# Reading a nanobody interface, swap by swap

The starting design is a 123-residue nanobody modelled against the glycine cleavage system H protein of Clostridium botulinum. Its CDR2 loop lies along the target's C-terminal helix, its framework meets the stretch just before that helix, and CDR3 reaches across a neighbouring surface.

Target sequence: MKVLNNLLYTGDHEWIRVEDNKAYIGISDCAQRMLSDIVFVELPEVDDEIAKGETFATIESVKAASDSYMPVSGTIVEINEELEDNPAALNEDPYGSWIIAVEMSDKSELEELIKPEVYEKICEELDKEA

Starting design: EVQLLESGGGEVQPGGSLRLSCAASGFTFSKYAMSWYRQAPGKQREWVSTIFRDGDAFYAESVKGRFTISRDNAKNTLYLQMSSLRAEDTAVYYCATYGMVLESGRLRFRTYWGQGTLVTVKP

The predicted pose of the binder on its target:
């Protein structure tokens, strides 16, 4: 299962699930495949205010380190502390393993995000290159 | 390195047509999906259309039937044929592509943007 139909996506392979003014954010199945085995996640702090396009986490795998970027501007209201002890959850269940929850400061920023059908095709083309 | 340069914007009457172009360099154009986005005055940038390397094309609902995305891989050029233009189509239009770079052990997913070309639909 590579792409869920109830999410929006970035070109940087973050997913976002919107619930009113709150949103959950993680990395896609496509992203975790390209990273390989994930061994460390550096999380932000609750109450951090982070703008769209800025780094909210750093993910280190056996292959590489990668920054994850805010799909929307907001304030961190939850962090998934389980990823400190079990970063491999991002490989096993990327869509169930949200990294942060944010209170969005500008919901109109969602308009730039990629719909699931289009994102799925992007991933299919990248998977063929791998 | 990746460079995207839009052109073809201008003023047009409602119901009119324009063709936008995006000249691409610095990457193997034929292997990558290409997109158009737009940003109307006072609004956030929104997705308009994407064309994949196999030629499959997808459109935002607001432009379906009026806009046609195409590509010429021999010329490294992306196009947007706009017709039946409306006042709400007034925006700066941006060309974009999506990439992945591994540099010094750091994997970077990047959306690359052009500088934009202005389309104004006059009342």
């Amino acid at each position: 299962m590579k792409v869920l139909n109830n999410l929006l996506y970035t070109g940087d392979h973050e997913w976002i699930r919107v619930e009113d003014n709150k949103a959950y954010i993680g990395i896609s199945d496509c992203a975790q495949r390209m990273l390989s085995d994930i061994v460390f996640v550096e999380l932000p702090e609750v109450d951090d205010e982070i703008a769209k396009g800025e780094t909210f986490a750093t993910i280190e795998s056996v292959k590489a380190a990668s920054d994850s970027y805010m799909p929307v501007s907001g304030t961190i209201v939850e962090i998934n502390e389980e990823l400190e002890d079990n970063p491999a959850a991002l490989n096993e269940d990327p869509y169930g393993s949200w990294i942060i929850a944010v209170e969005m400061s500008d919901k109109s920023e969602l308009e730039e995000l990629i719909k699931p059908e289009v994102y799925e095709k992007i991933c299919e083309e990248l998977d063929k290159e791998a | 390195e990746v460079q995207l340069l839009e052109s073809g914007g201008g003023e047009v009457q409602p119901g009119g047509s324009l063709r936008l172009s995006c000249a691409a360099s610095g990457f193997t154009f034929s292997k990558y999906a290409m997109s158009w986005y737009r940003q109307a005055p006072g609004k956030q940038r929104e997705w308009v259309s994407t064309i994949f390397r196999d030629g499959d094309a997808f459109y935002a609902e607001s432009v379906k039937g009026r806009f046609t995305i195409s590509r010429d891989n021999a010329k490294n050029t992306l196009y947007l044929q706009m017709s039946s233009l409306r006042a709400e189509d007034t925006a700066v239009y941006y060309c974009a592509t999506y990439g992945m770079v591994l540099e010094s052990g750091r994997l970077r997913f990047r959306t690359y943007w052009g500088q934009g070309t202005l389309v104004t639909v006059k009342p």

All structures and changes in binding described here are computed, not measured. Residues are numbered sequentially along each chain, without an antibody numbering scheme. Every swap is made in the binder, on the best design so far.

## The CDR2 face and the first half of CDR3

Problem: Is there any predicted binding penalty from Phe52 to Trp together with Leu102 to Arg?

Solution: Yes, a large one, and both swaps are dropped. Binder Phe52 rests against Val118, Lys121, Ile122 and Glu125 of the target helix, while binder Leu102 only grazes target Ala64. The new design cannot be placed reliably. The larger tryptophan may crowd the helix, but this pair cannot show which swap is responsible.

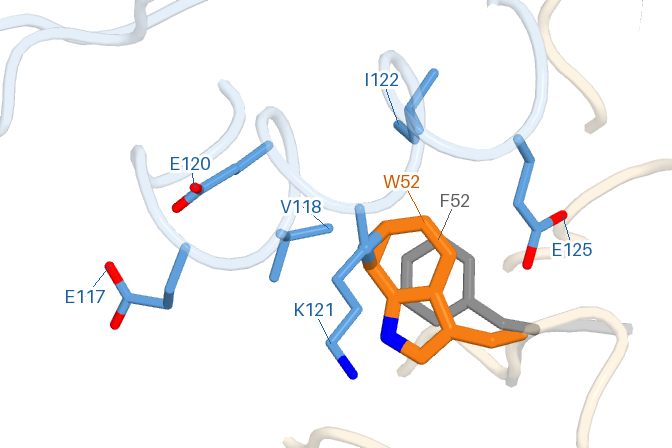
Phe52 to Trp near target Val118, Lys121, Ile122 and Glu125, with the old side chain gray, the new one orange and target residues blue. The close-ups each come from a single predicted structure, whose polar contacts are dashed; the text goes by what most predictions agree on, which may be fewer bonds.

Problem: Would ordering Val101 to Leu with Leu102 to Gln give you a better binder?

Solution: Yes, a better predicted binder, and both swaps are carried forward. Binder position 101 has no lasting target contact before or after. Position 102 loses its light touch on target Ala64, and binder Trp47 loses a backbone hydrogen bond to target Glu111. These contacts do not explain the gain.

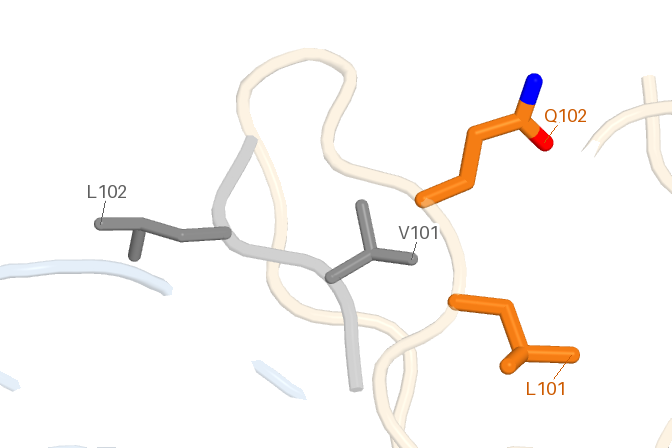
Val101 to Leu and Leu102 to Gln, with no target residue close enough to draw.

Problem: Imagine the best design so far with only Met100 to Val changed. How would its affinity compare?

Solution: Predicted affinity is roughly unchanged, so methionine stays. It lies against target Met34, whereas valine touches both Met34 and Leu126. Either hydrophobic side chain seems to suit this greasy patch.

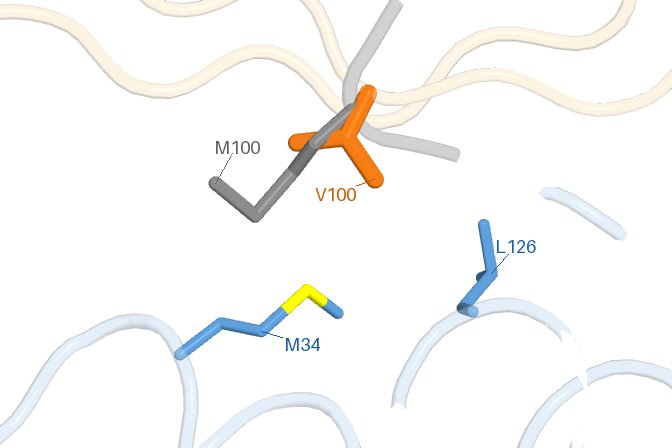
Met100 to Val beside target Met34 and Leu126.

Problem: If Gly99 to Leu were made, would binding suffer?

Solution: No, predicted binding improves greatly, and leucine is kept. Neither residue holds a steady contact with the target, so the interface offers no direct explanation. Replacing a flexible glycine may help CDR3 hold a useful shape.

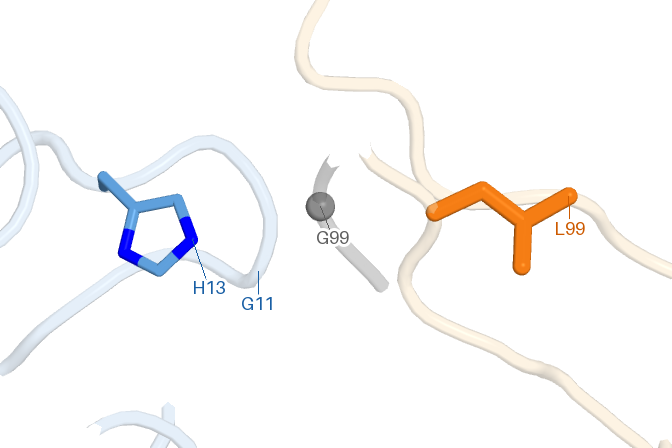
Gly99 to Leu, with target Gly11 and His13.

## The far end of CDR3 and the helix-facing residues

Problem: Does Thr111 to Arg undermine what the best design so far does well?

Solution: Yes, it severely undermines predicted binding, so threonine stays. Binder Thr111 hydrogen-bonds to target Asp12, and with arginine no dependable pose emerges. A positive charge looks attractive near an aspartate, but this spot probably needs a short polar group.

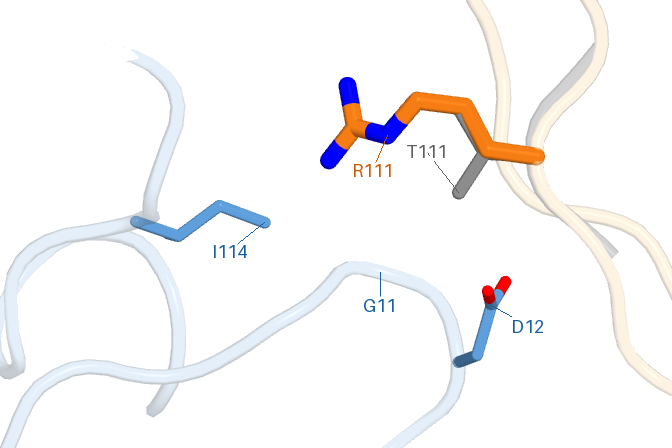
Thr111 to Arg near target Gly11, Asp12 and Ile114.

Problem: Does Phe58 to His help or hurt?

Solution: Neither, by prediction, and the swap is not kept. Binder Phe58 covers target Glu117, Val118 and Lys121. Histidine keeps the first two, and the backbone bond between binder Trp47 and target Glu111 returns. A smaller, more polar ring appears adequate here.

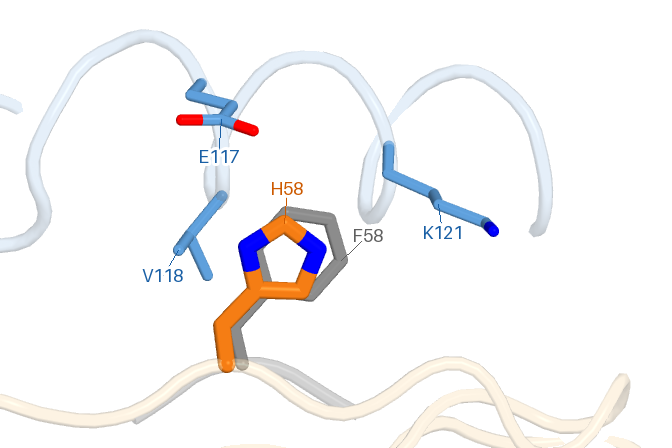
Phe58 to His beside target Glu117, Val118 and Lys121.

Problem: Is there any binding penalty from Phe109 to His?

Solution: Yes, a heavy predicted penalty, so phenylalanine remains. Binder Phe109 nestles among target Asp12, His13, Ala31 and Met34, and the histidine design finds no trustworthy placement. Unlike position 58, this site seems to need the larger nonpolar ring, perhaps because burying histidine's nitrogens is costly.

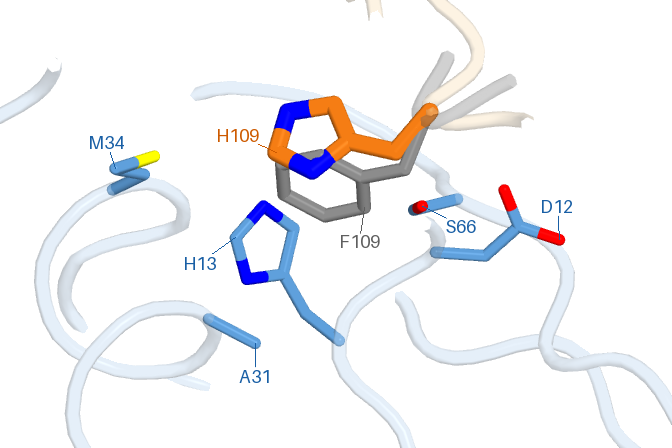
Phe109 to His among target Asp12, His13, Ala31 and Met34.

Problem: Would ordering Phe52 to Glu give you a better binder?

Solution: No, a far worse one is predicted, and it is set aside. The model no longer settles on a pose. Glutamate would put a charge where the ring covers target Val118 and Ile122, close to the target's acidic Glu125. Lost packing and repulsion are both plausible costs.

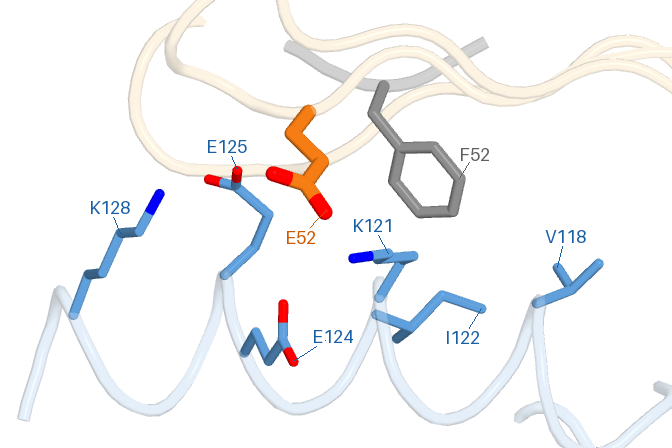
Phe52 to Glu near target Val118, Lys121, Ile122 and Glu125.

Problem: Imagine a version that differs from the best design so far only by Asp56 to Lys. How would its affinity compare?

Solution: Its computed affinity is much lower, so aspartate stays. Binder Asp56 leans on target Lys121 and forms a salt bridge with it. Lysine still touches that residue but loses the bridge. Turning an attractive pair into two positive charges likely explains the drop.

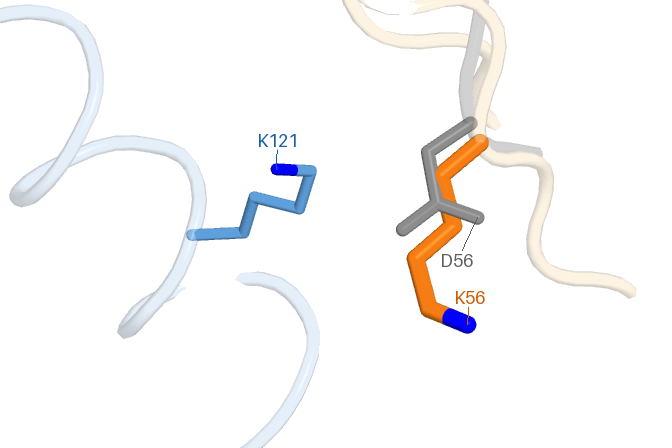
Asp56 to Lys beside target Lys121.

## Along the CDR3 loop

Problem: If Met100 to Val were made now, with binder Leu99 in place, would binding suffer?

Solution: No, predicted binding improves, and valine is carried forward. As before, it keeps target Met34 and adds Leu126, so the contacts alone do not explain the different result. The only sequence difference from the earlier attempt is Leu99, which may position the loop to favor a compact neighbour. A swap's value can depend on its background.

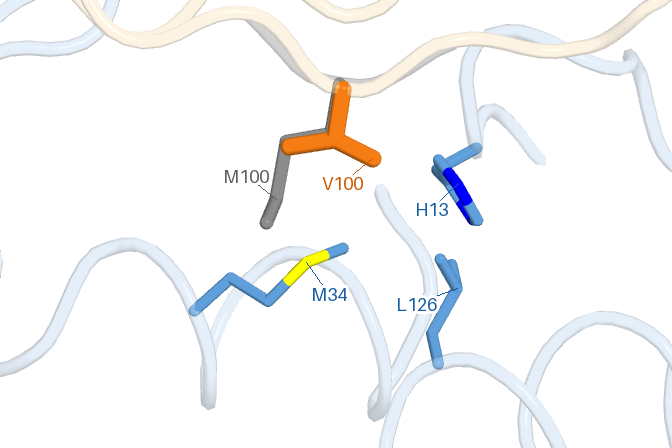
Met100 to Val with target His13, Met34 and Leu126.

Problem: Does Gly105 to Leu undermine the best design so far?

Solution: Yes, modelled binding weakens, and glycine stays. Binder Gly105 shares a backbone hydrogen bond with target Ala65. Leucine trades this for contact with target Leu35 and Lys63, and the binder shifts. Among other changes, binder Trp47 gains target Lys115, while binder Gln44 loses its hydrogen bond to target Asp106. Glycine probably permits a backbone shape that leucine cannot easily adopt.

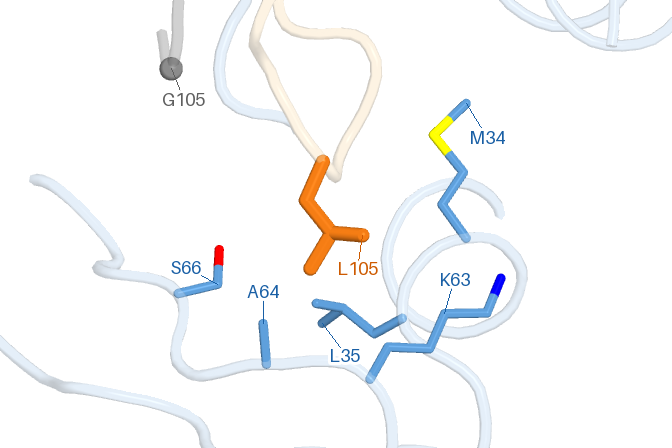
Gly105 to Leu near target Leu35, Lys63 and Ala64.

Problem: Does Tyr98 to Leu help or hurt?

Solution: It hurts predicted binding badly and is discarded. Binder Tyr98 spans target Gly11, Ile114 and Ile122, whereas the leucine design has no reliable pose. Hydrophobic character alone appears insufficient, and the ring's reach may be what bridges these separate parts of the target chain.

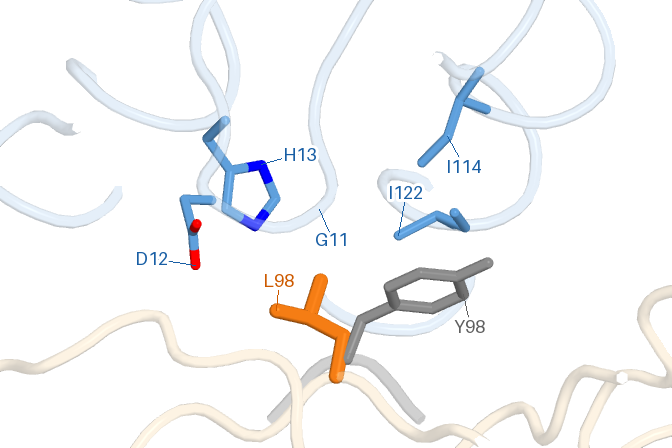
Tyr98 to Leu among target Gly11, Ile114 and Ile122.

## Hydrophobic contacts in CDR2 and CDR3

Problem: Is there any binding penalty from Phe52 to Ile with Leu107 to Ile?

Solution: Yes, a penalty is predicted, and neither swap is kept. Binder Ile52 still touches target Lys121 and Glu125 but loses Val118 and Ile122. Binder Asp54 and Asp56 also lose their salt bridges to target Lys121. At binder position 107, packing moves from target Met34 and Leu35 to Leu35, Lys63 and Ala64. This design alone cannot divide the blame.

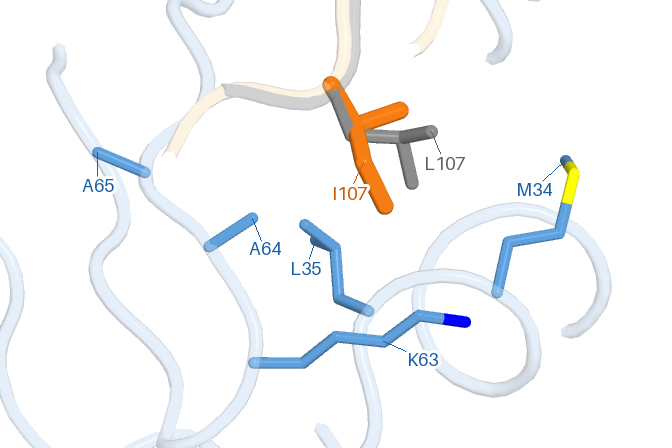
Leu107 to Ile, one of the paired swaps, near target Met34, Leu35, Lys63 and Ala64.

Problem: Would ordering Leu107 to Ile alone give you a better binder?

Solution: No, an equivalent one is expected, so leucine stays. The side chain changes partners as it does in the pair, and the backbone hydrogen bonds to target Ala65 and Ser66 survive. This points to Phe52 to Ile as the likely source of the previous penalty.

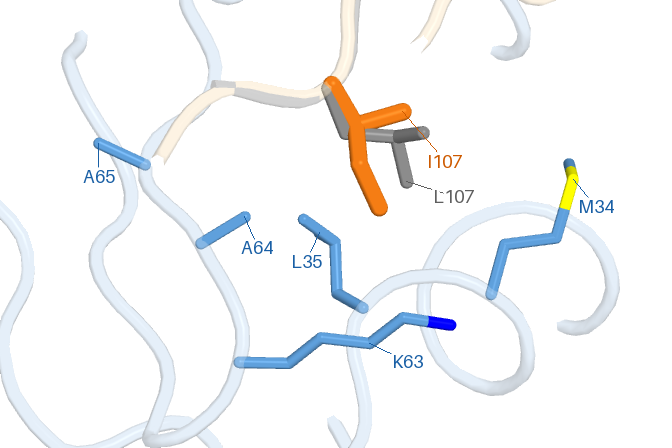
Leu107 to Ile near target Met34, Leu35, Lys63, Ala64 and Ala65.

Problem: Imagine changing only Phe52 to Met. How would affinity compare?

Solution: Predicted affinity is comparable, and phenylalanine is retained. Methionine preserves the contacts with target Val118, Lys121, Ile122 and Glu125, and binder Arg106 gains contact with target Ala65. A ring seems unnecessary here: a flexible nonpolar chain can apparently cover a surface that branched isoleucine cannot.

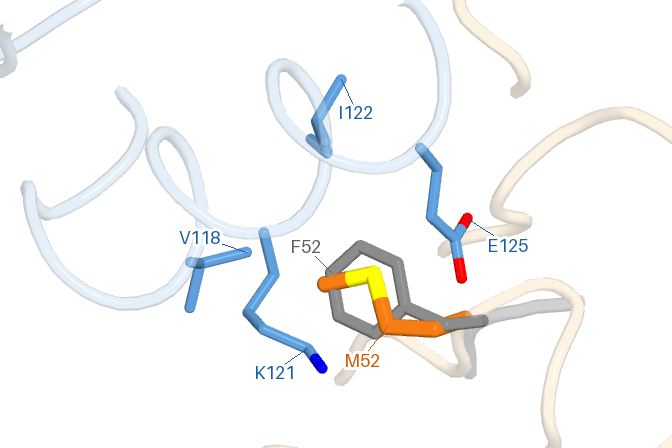
Phe52 to Met against target Val118, Lys121, Ile122 and Glu125.

Problem: If Arg108 to His and Phe109 to Leu were made together, would binding suffer?

Solution: Yes, predicted binding suffers greatly, and both are dropped. Binder Arg108 only brushes target Tyr69, while histidine touches and hydrogen-bonds to target Asp12. Binder Leu109 leaves the phenylalanine's site for target Gly11 and Ile122, making a backbone bond to Gly11. The whole binder moves, and its Arg53 loses hold of target Glu125. Losing the ring may be the cause, which would fit Phe109 to His, but neither swap is tested alone.

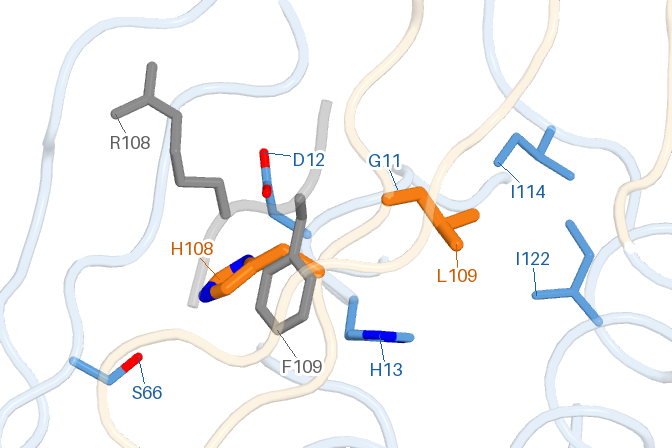
Arg108 to His and Phe109 to Leu near target Gly11, Asp12, His13 and Ile122.

## The whole interface

The best design overall carries Gly99 to Leu, Met100 to Val, Val101 to Leu and Leu102 to Gln. It is predicted to bind far better than the start, with a confidently modelled interface.

Final design: EVQLLESGGGEVQPGGSLRLSCAASGFTFSKYAMSWYRQAPGKQREWVSTIFRDGDAFYAESVKGRFTISRDNAKNTLYLQMSSLRAEDTAVYYCATYLVLQESGRLRFRTYWGQGTLVTVKP

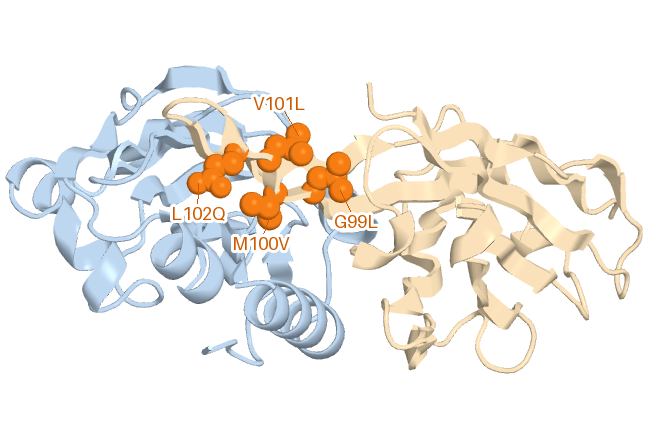
The final complex, with the target pale blue, the binder pale orange and side chains that differ from the start as orange spheres.

Along the target's C-terminal helix, the predictions favor phenylalanine or methionine at binder position 52 and a negative charge at 56, facing target Lys121. Binder position 58 accepts phenylalanine or histidine.

In the binder's CDR3, they favor aromatic Tyr98 and Phe109, a short polar Thr111 for target Asp12, and backbone pairing with target Ala65 through Gly105 and either leucine or isoleucine at 107. They also favor binder Leu99, Val100 alongside it, and the Leu101 and Gln102 pair, although only the valine steadily touches the target.

The predictions argue against glutamate at binder position 52, and probably tryptophan or isoleucine there too. They also disfavor long positive side chains at 56 or 111, leucine's bulk at 105, and giving up the large rings at 98 and 109.